# Designing a minibinder against a DUF6841 domain-containing protein

The target was a DUF6841 domain-containing protein from Rhodospirillales.

Target sequence: MADEMTAEKAGAFFHTYSEAFAAYDLDRVMDHHDHPLTVVTAAGPQVFPEREQARAFLGAQMEAYRRLGMAWPVPAAAITVAYNHDLVRAEVRWILRSRDGEGIAGWTTIYLLRRAETGWKLAIVVSPEEPQALAALGTPGPASPAV

Starting binder: SSKYKKALKKLIEKFEKQKEKFGGGGDYVIFLTEEELEEITKDLSEEEKREFKELVANFAENYPEIIKELRQ

Co-folded model of the target and the binder:
Amino acid sequence: MADEMTAEKAGAFFHTYSEAFAAYDLDRVMDHHDHPLTVVTAAGPQVFPEREQARAFLGAQMEAYRRLGMAWPVPAAAITVAYNHDLVRAEVRWILRSRDGEGIAGWTTIYLLRRAETGWKLAIVVSPEEPQALAALGTPGPASPAV
Amino acid sequence: SSKYKKALKKLIEKFEKQKEKFGGGGDYVIFLTEEELEEITKDLSEEEKREFKELVANFAENYPEIIKELRQ
Repeated sequence: MADEMTAEKAGAFFHTYSEAFAAYDLDRVMDHHDHPLTVVTAAGPQVFPEREQARAFLGAQMEAYRRLGMAWPVPAAAITVAYNHDLVRAEVRWILRSRDGEGIAGWTTIYLLRRAETGWKLAIVVSPEEPQALAALGTPGPASPAV
Repeated sequence: SSKYKKALKKLIEKFEKQKEKFGGGGDYVIFLTEEELEEITKDLSEEEKREFKELVANFAENYPEIIKELRQ
């Protein structure tokens, strides 16, 4: 019970994940991810076996958000399903806010979280919407989302 | 429907409890387990449950309309 992924714990996880992106702190963003990390878009899966392989990818994503003028990403809604004590799926609606508070982009991302020794980690990221949303805004990132 | 309105009331009650813990930032945010969502929507039709889930997924955008509906 104490180690289960409650709605409160999911909220805390995505809040701290959001804060890492708001600070543009790539190391803190990477700390939320498992290794191997798998990212799936319509272009197919990409697998990053180690932290350093994921760094360029997540960094490029972060730079795309910087080009958009993102000041903070809001995890506006999250719905979670616990498959067991160690595996949780989360469906998260993100809204990227500018410094002025305007919503500049939004999309839904699906995550599989695994309970690791040091806490919950994002093992699989499925982004059905983000690549096309970024392309439509003239700021295509790599073919994968972090947020 | 009156059942749908009751589900909206439960959703807002959940939001209000979470707002005290996750307040700040100026956005309307909601975190649910699927078990909680099923409990909130247990009396709705399958079509209404799907509509409700989409409404929750876009909670921030839908919040003004939810409040407007509850005031009627």

All structures and outcomes here were computed, so affinities are predictions, not measurements.

## Candidate 1

In the p.Phe22Met + p.Asp27Ala + p.Tyr28Arg + p.Glu34Trp variant, predicted binding was far weaker than in the parent, the starting binder. No reliable complex emerged. The parent's Asp27 and Glu34 had formed salt bridges with target Arg97 and Arg89, which neither replacement could make, but no single change could be blamed.

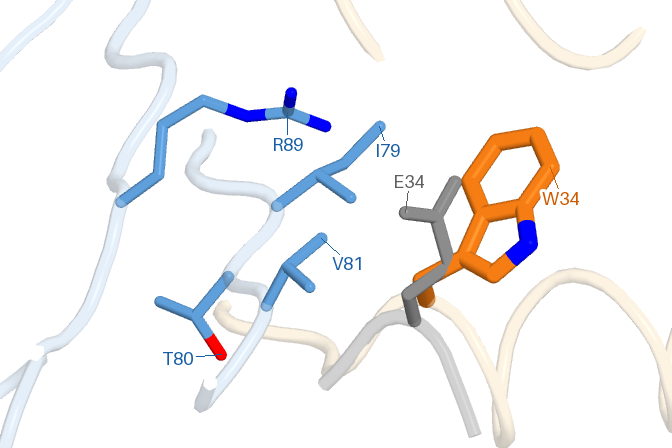
Binder p.Glu34Trp near target Thr80, Val81 and Arg89, with the old side chain gray, the new one orange and target residues blue. In every panel, a dashed line is a polar contact in that particular model; only those that persist from model to model count as bonds in the text.

## Candidate 2

For p.Phe22Trp + p.Leu32Val + p.Thr33Asp + p.Glu34Lys, the predicted outcome was essentially unchanged affinity, so the parent stayed. Trp22 traded target Glu8 for Ala12 and His15, while Asp33 loosened the contact with target Ala7. Val32 and Lys34 kept their backbone hydrogen bonds to the target's strand. The bridge to target Arg89 vanished, suggesting it was dispensable.

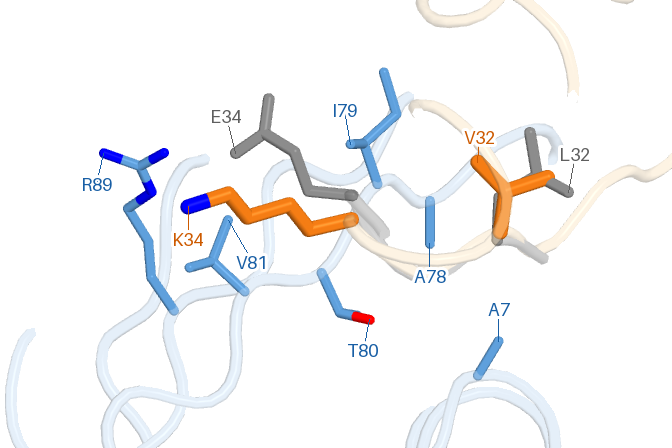
Binder p.Leu32Val + p.Glu34Lys with target Ala78, Ile79, Thr80 and Arg89.

## Candidate 3

The change p.Ile30Glu brought a large predicted loss in complex formation. Ile30, in the binder's strand, had hydrogen-bonded through its backbone to target Ala76 and Ala78 and rested against Ala77. Glu30 gave no dependable pose, probably because a charge suited this nonpolar spot poorly.

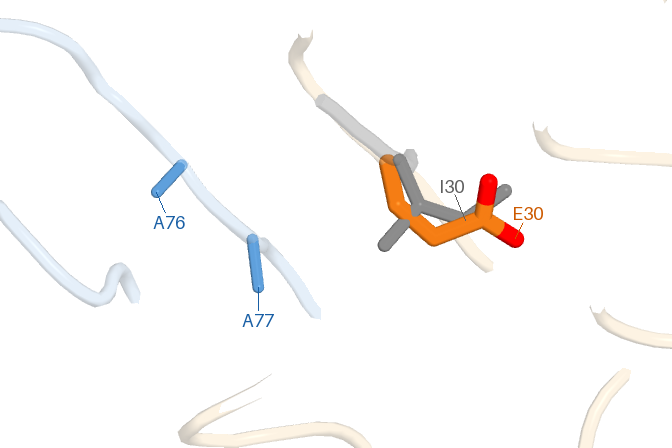
Binder p.Ile30Glu beside target Ala76 and Ala77.

## Candidate 4

In the p.Phe22Thr + p.Tyr28Ala + p.Val29Trp + p.Glu36Pro variant, modelled binding was much weaker. The parent's Phe22 had lain against target Glu8 and Gly11, and Val29 against target Ala76. Lost aromatic packing, a crowded loop or proline in the second helix might have contributed, but the placement was too uncertain to tell.

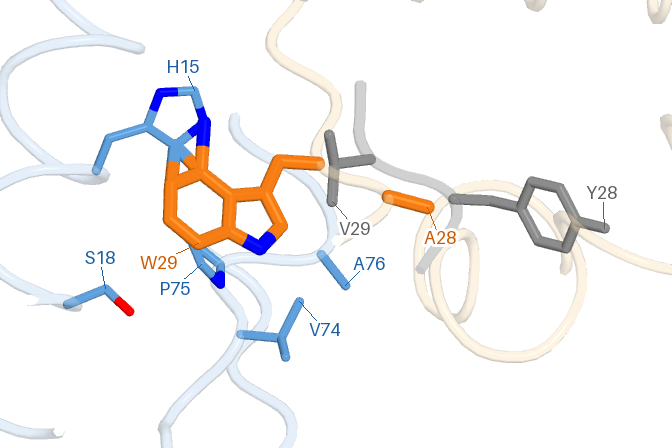
Binder p.Val29Trp + p.Tyr28Ala near target Val74, Pro75 and Ala76.

## Candidate 5

For p.Phe31Ala, predicted affinity was about the same, and the parent was retained. The binder's ring had covered target Ala7, Gly11, Pro75 and Ala78, whereas alanine reached only Ala7. Binder Glu61 also lost its salt bridge to target Arg93. New contacts, from binder Lys14 to target Glu8 and binder Leu32 to target Ile79, may have compensated.

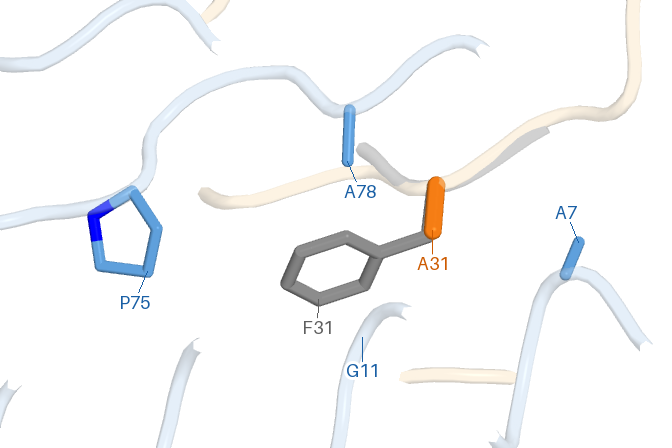
Binder p.Phe31Ala with target Ala7, Gly11, Pro75 and Ala78.

## Candidate 6

Combining p.Glu34Asp + p.Glu36Leu + p.Lys53Leu + p.Glu61His caused a large predicted loss. Asp34 kept its backbone bond to target Thr80, but the bridges to target Arg89 and Arg93 disappeared. Each had been lost harmlessly before, so the likelier problem was that binder positions 53 and 56 both let go of the target's hydrophobic Ile79.

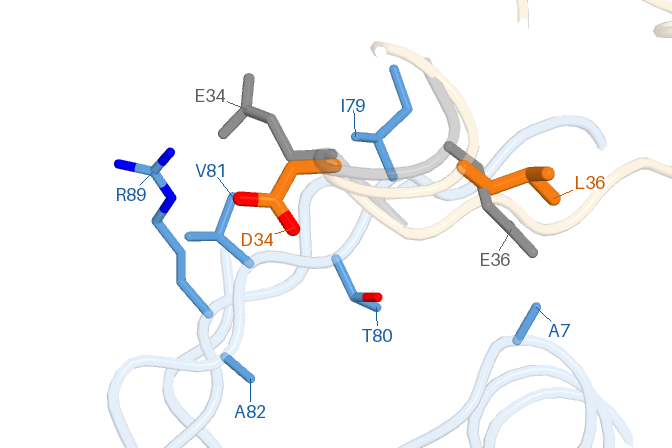
Binder p.Glu34Asp + p.Glu36Leu with target Ala7, Thr80, Val81 and Arg89.

## Candidate 7

In the p.Gly24Val + p.Gly25Phe + p.Tyr28Pro + p.Glu34Gln variant, predicted binding was stronger, making it the new parent. Phe25 gave the binder's glycine-rich loop a ring against target His15 and Pro75, where glycine had made no lasting contact. Val24 and Pro28 hardly engaged the target but may have stiffened the loop. Gln34 still held target Thr80 and Val81, without the Arg89 bridge.

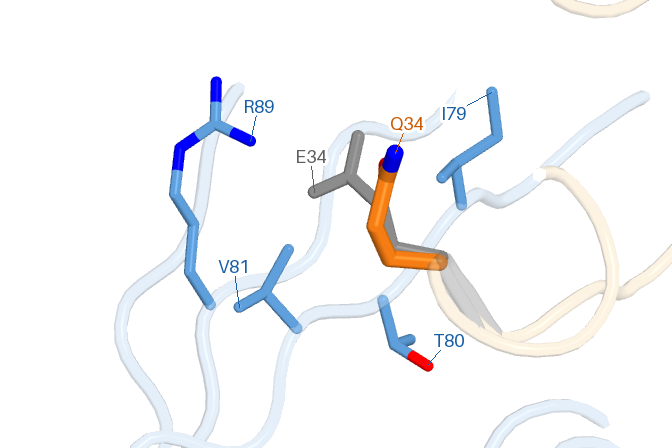
Binder p.Glu34Gln with target Thr80, Val81 and Arg89.

## Candidate 8

For p.Lys21Met + p.Phe31Leu + p.Gln34Arg + p.Glu61Asp, the prediction was a steep drop in affinity. Met21 could not form lysine's salt bridge with target Glu8, and the shorter Asp61 missed target Arg93. Leu31 gave up target Ala7 and Pro75, and binder Lys53 left target Ile79. These losses may have added up.

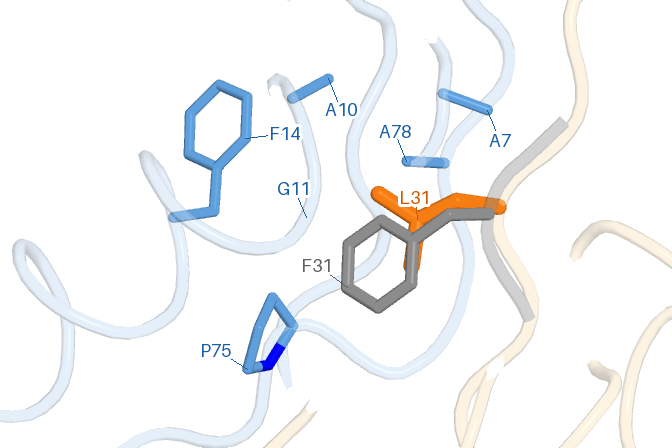
Binder p.Phe31Leu with target Ala7, Ala10, Gly11, Pro75 and Ala78.

## Candidate 9

The change p.Ala57Met produced a predicted gain and was carried forward. Alanine, in the binder's third helix, had only grazed target Ala77 and Arg93. Methionine reached across target Ile79, Glu91, Val92 and Arg93, its long, flexible side chain apparently filling unused space. Binder Lys53 also gained a salt bridge with target Glu91.

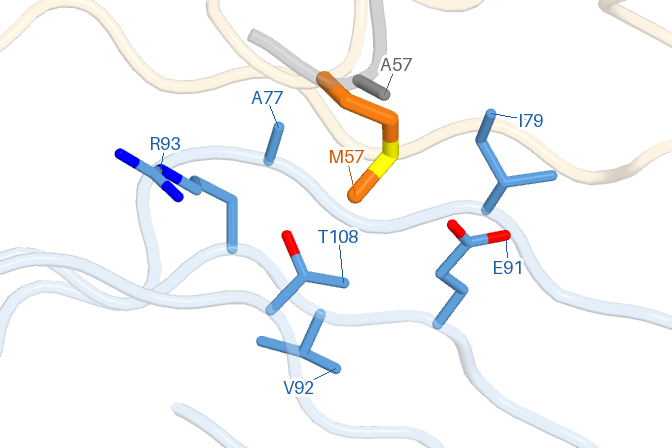
Binder p.Ala57Met with target Ile79, Glu91, Val92 and Arg93.

## Candidate 10

In the p.Phe25Val + p.Gln34Ser + p.Val56Ile + p.Met57Gln variant, modelled binding was weaker. Ser34 and Ile56 preserved the old contacts, but Val25 lost target His15, Val74 and Pro75, and the polar Gln57 retained only target Glu91. Reduced nonpolar packing was a plausible cause.

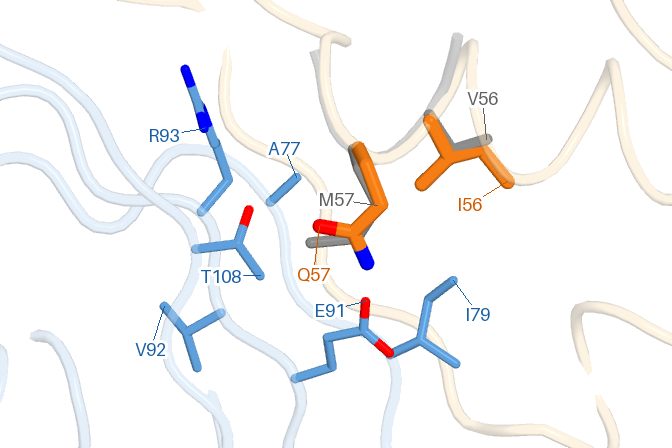
Binder p.Met57Gln + p.Val56Ile near target Ile79, Glu91 and Arg93.

## Candidate 11

For p.Ile30Tyr, the predicted outcome was a large loss of affinity. Tyr30 kept the backbone bonds and the contact with target Ala77, yet binder Phe25 lost its packing. The bulky ring may have disturbed the neighbouring loop, though the local contacts did not explain so large a drop.

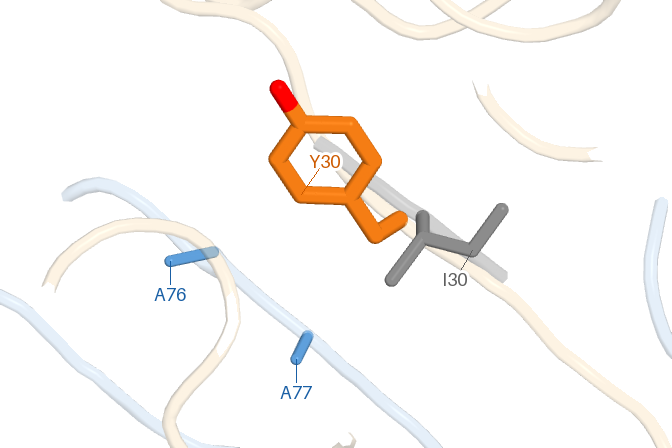
Binder p.Ile30Tyr beside target Ala76 and Ala77.

## Candidate 12

Together, p.Phe22Tyr + p.Pro28Gly + p.Met57Ile + p.Ala60Phe sharply reduced predicted complex formation. Tyr22 swapped packing for a hydrogen bond to the backbone of target Glu8, and Phe60 settled against target Ala76 and Ile95. However, Ile57 missed target Val92, and binder Asp27 lost target Val74 and Arg97, perhaps because Gly28 loosened the loop.

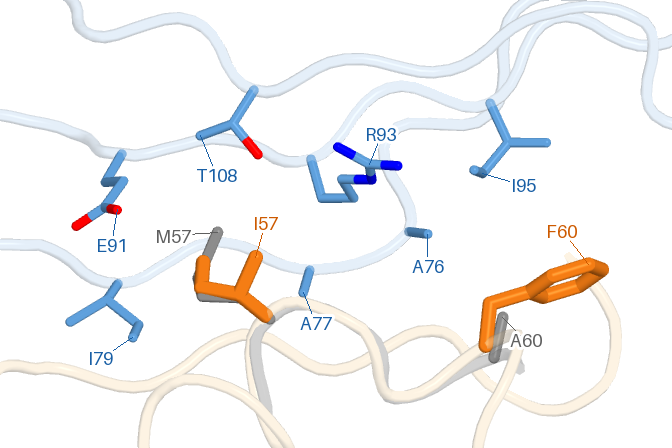
Binder p.Met57Ile + p.Ala60Phe with target Ala76, Ile79, Arg93 and Ile95.

## Candidate 13

In the p.Leu32Glu variant, predicted binding was weaker. The strand's backbone bonds to target Ala78 and Thr80 survived, while binder Phe25 slipped off target Val74 and Pro75. A charge near target Ile79 was probably unfavorable, although the contacts did not show this directly.

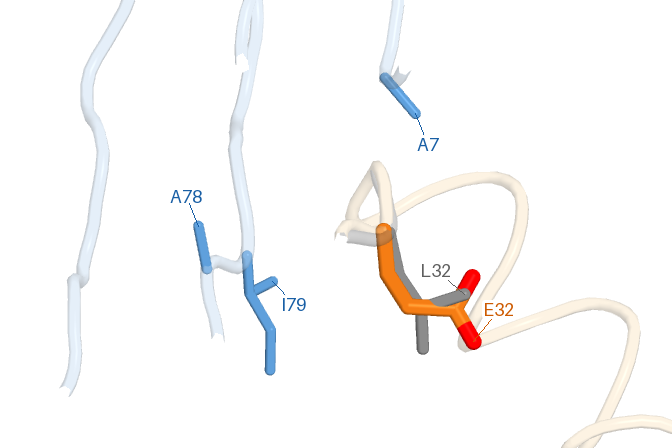
Binder p.Leu32Glu near target Ala7, Ala78 and Ile79.

## Candidate 14

For p.Gln18Phe + p.Phe22Met + p.Ile30Leu + p.Lys53Gln, predicted affinity held about level, and the parent stayed. Met22 left the target's helix, which Phe18 only brushed, and Gln53 kept target Ile79 without the Glu91 bridge. Leu30 lost target Ala77 but preserved the backbone pairing, suggesting that a similarly sized aliphatic residue was acceptable.

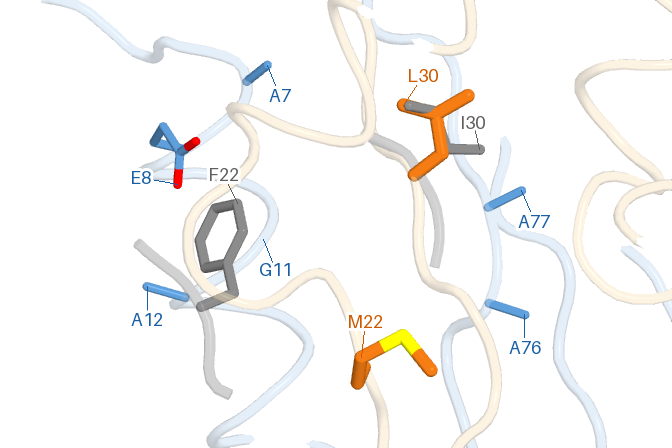
Binder p.Ile30Leu + p.Phe22Met with target Glu8, Gly11, Ala76 and Ala77.

## Candidate 15

The set p.Phe22Tyr + p.Gln34Met + p.Lys53Glu + p.Asn58Tyr made no real difference to predicted complex formation and was not kept. Glu53 put like charge near target Glu91 but still touched Ile79. Tyr22's hydrogen bond to target Glu8 and Tyr58's packing against target Arg93 may have offset this. Binder Phe25 lost target Val74 and Pro75, so those contacts seemed nonessential.

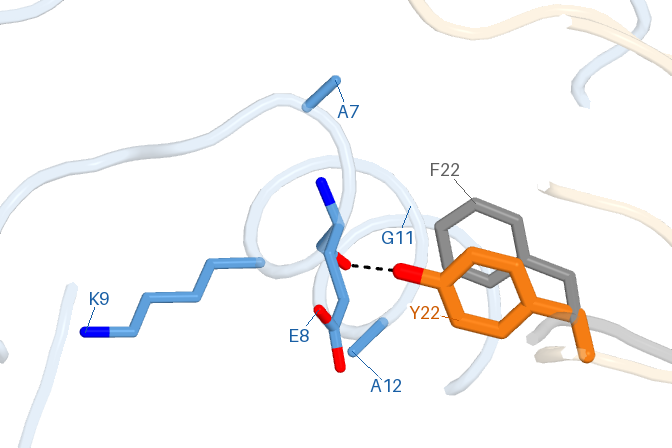
Binder p.Phe22Tyr with target Glu8, Gly11 and Ala12.

## Candidate 16

In the p.Phe25Ile + p.Asp27Arg + p.Leu32Met + p.Glu36Lys variant, modelled binding was weaker. Met32 kept its backbone bonds, but Ile25 made no stable target contact, and Arg27 replaced the salt bridge to target Arg97 with like charges side by side. Either loop change could have been responsible.

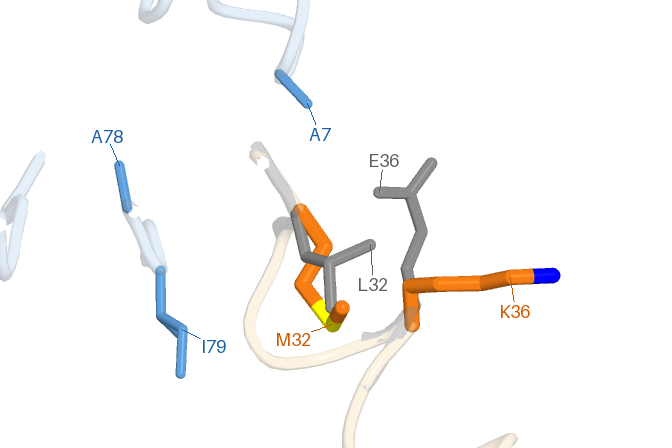
Binder p.Leu32Met + p.Glu36Lys near target Ala7, Ala78 and Ile79.

## Candidate 17

For p.Phe15His + p.Gly23Ser + p.Arg50Lys + p.Glu54Lys, the predicted outcome was a gain of affinity, and it became the parent. None of these positions steadily touched the target before or after, so the effect was presumably indirect. The binder's loop rearranged: Val24 met target Trp72 and Val74, Phe25 moved to target Trp72, Arg97 and Gly101, and Phe22 took over target His15.

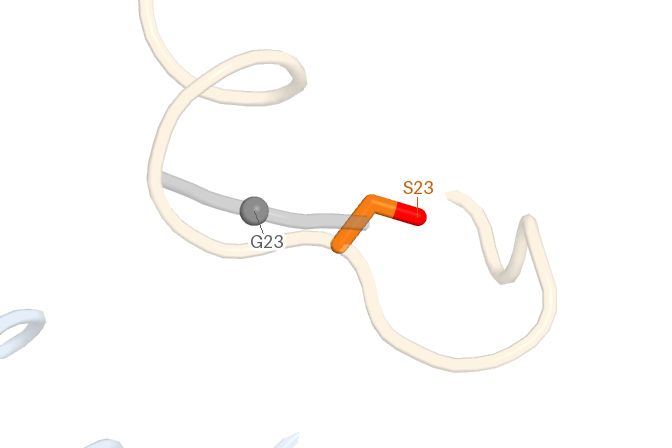
Binder p.Gly23Ser, with the old binder laid onto the new pose and no target residue close enough to draw.

## What the target wants

The best design was candidate 17, which also carried the changes from candidates 7 and 9. It had a confidently modelled interface and far better predicted binding than the start.

Final binder: SSKYKKALKKLIEKHEKQKEKFSVFGDPVIFLTQEELEEITKDLSEEEKKEFKKLVMNFAENYPEIIKELRQ

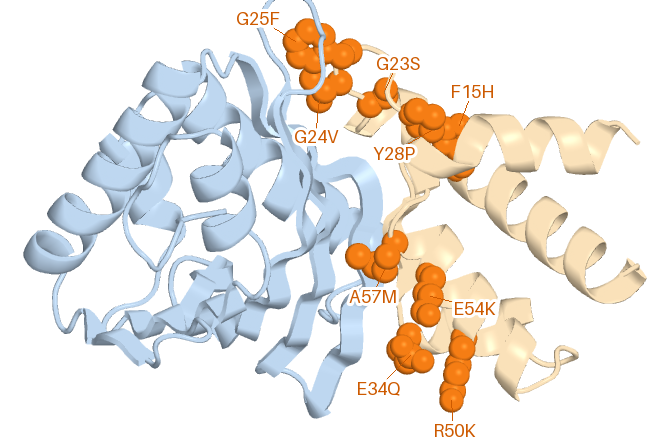
The final complex, with the target pale blue, the binder pale orange and side chains that differ from the start as orange spheres.

The predictions favored a binder strand whose positions 30 and 32, followed by 34, paired through the backbone with target Ala76, Ala78 and Thr80. Position 30 suited isoleucine or leucine, and 32 leucine or valine, while 34 tolerated varied side chains. Met57 gave the only isolated gain, joining binder Lys53 and Val56 around target Ile79.

In the binder's loop, the models favored Val24, Phe25 and Pro28 as a group, with acidic Asp27 facing target Arg97. Binder Phe22 and Phe31 covered the target's helix, though neither ring proved essential.

The clearest things to avoid were glutamate at binder position 30 or 32 and tyrosine at 30. Replacing Phe25 or Met57, losing the Asp27 bridge and pulling the third helix off target Ile79 also accompanied predicted losses, though only in combination with other changes.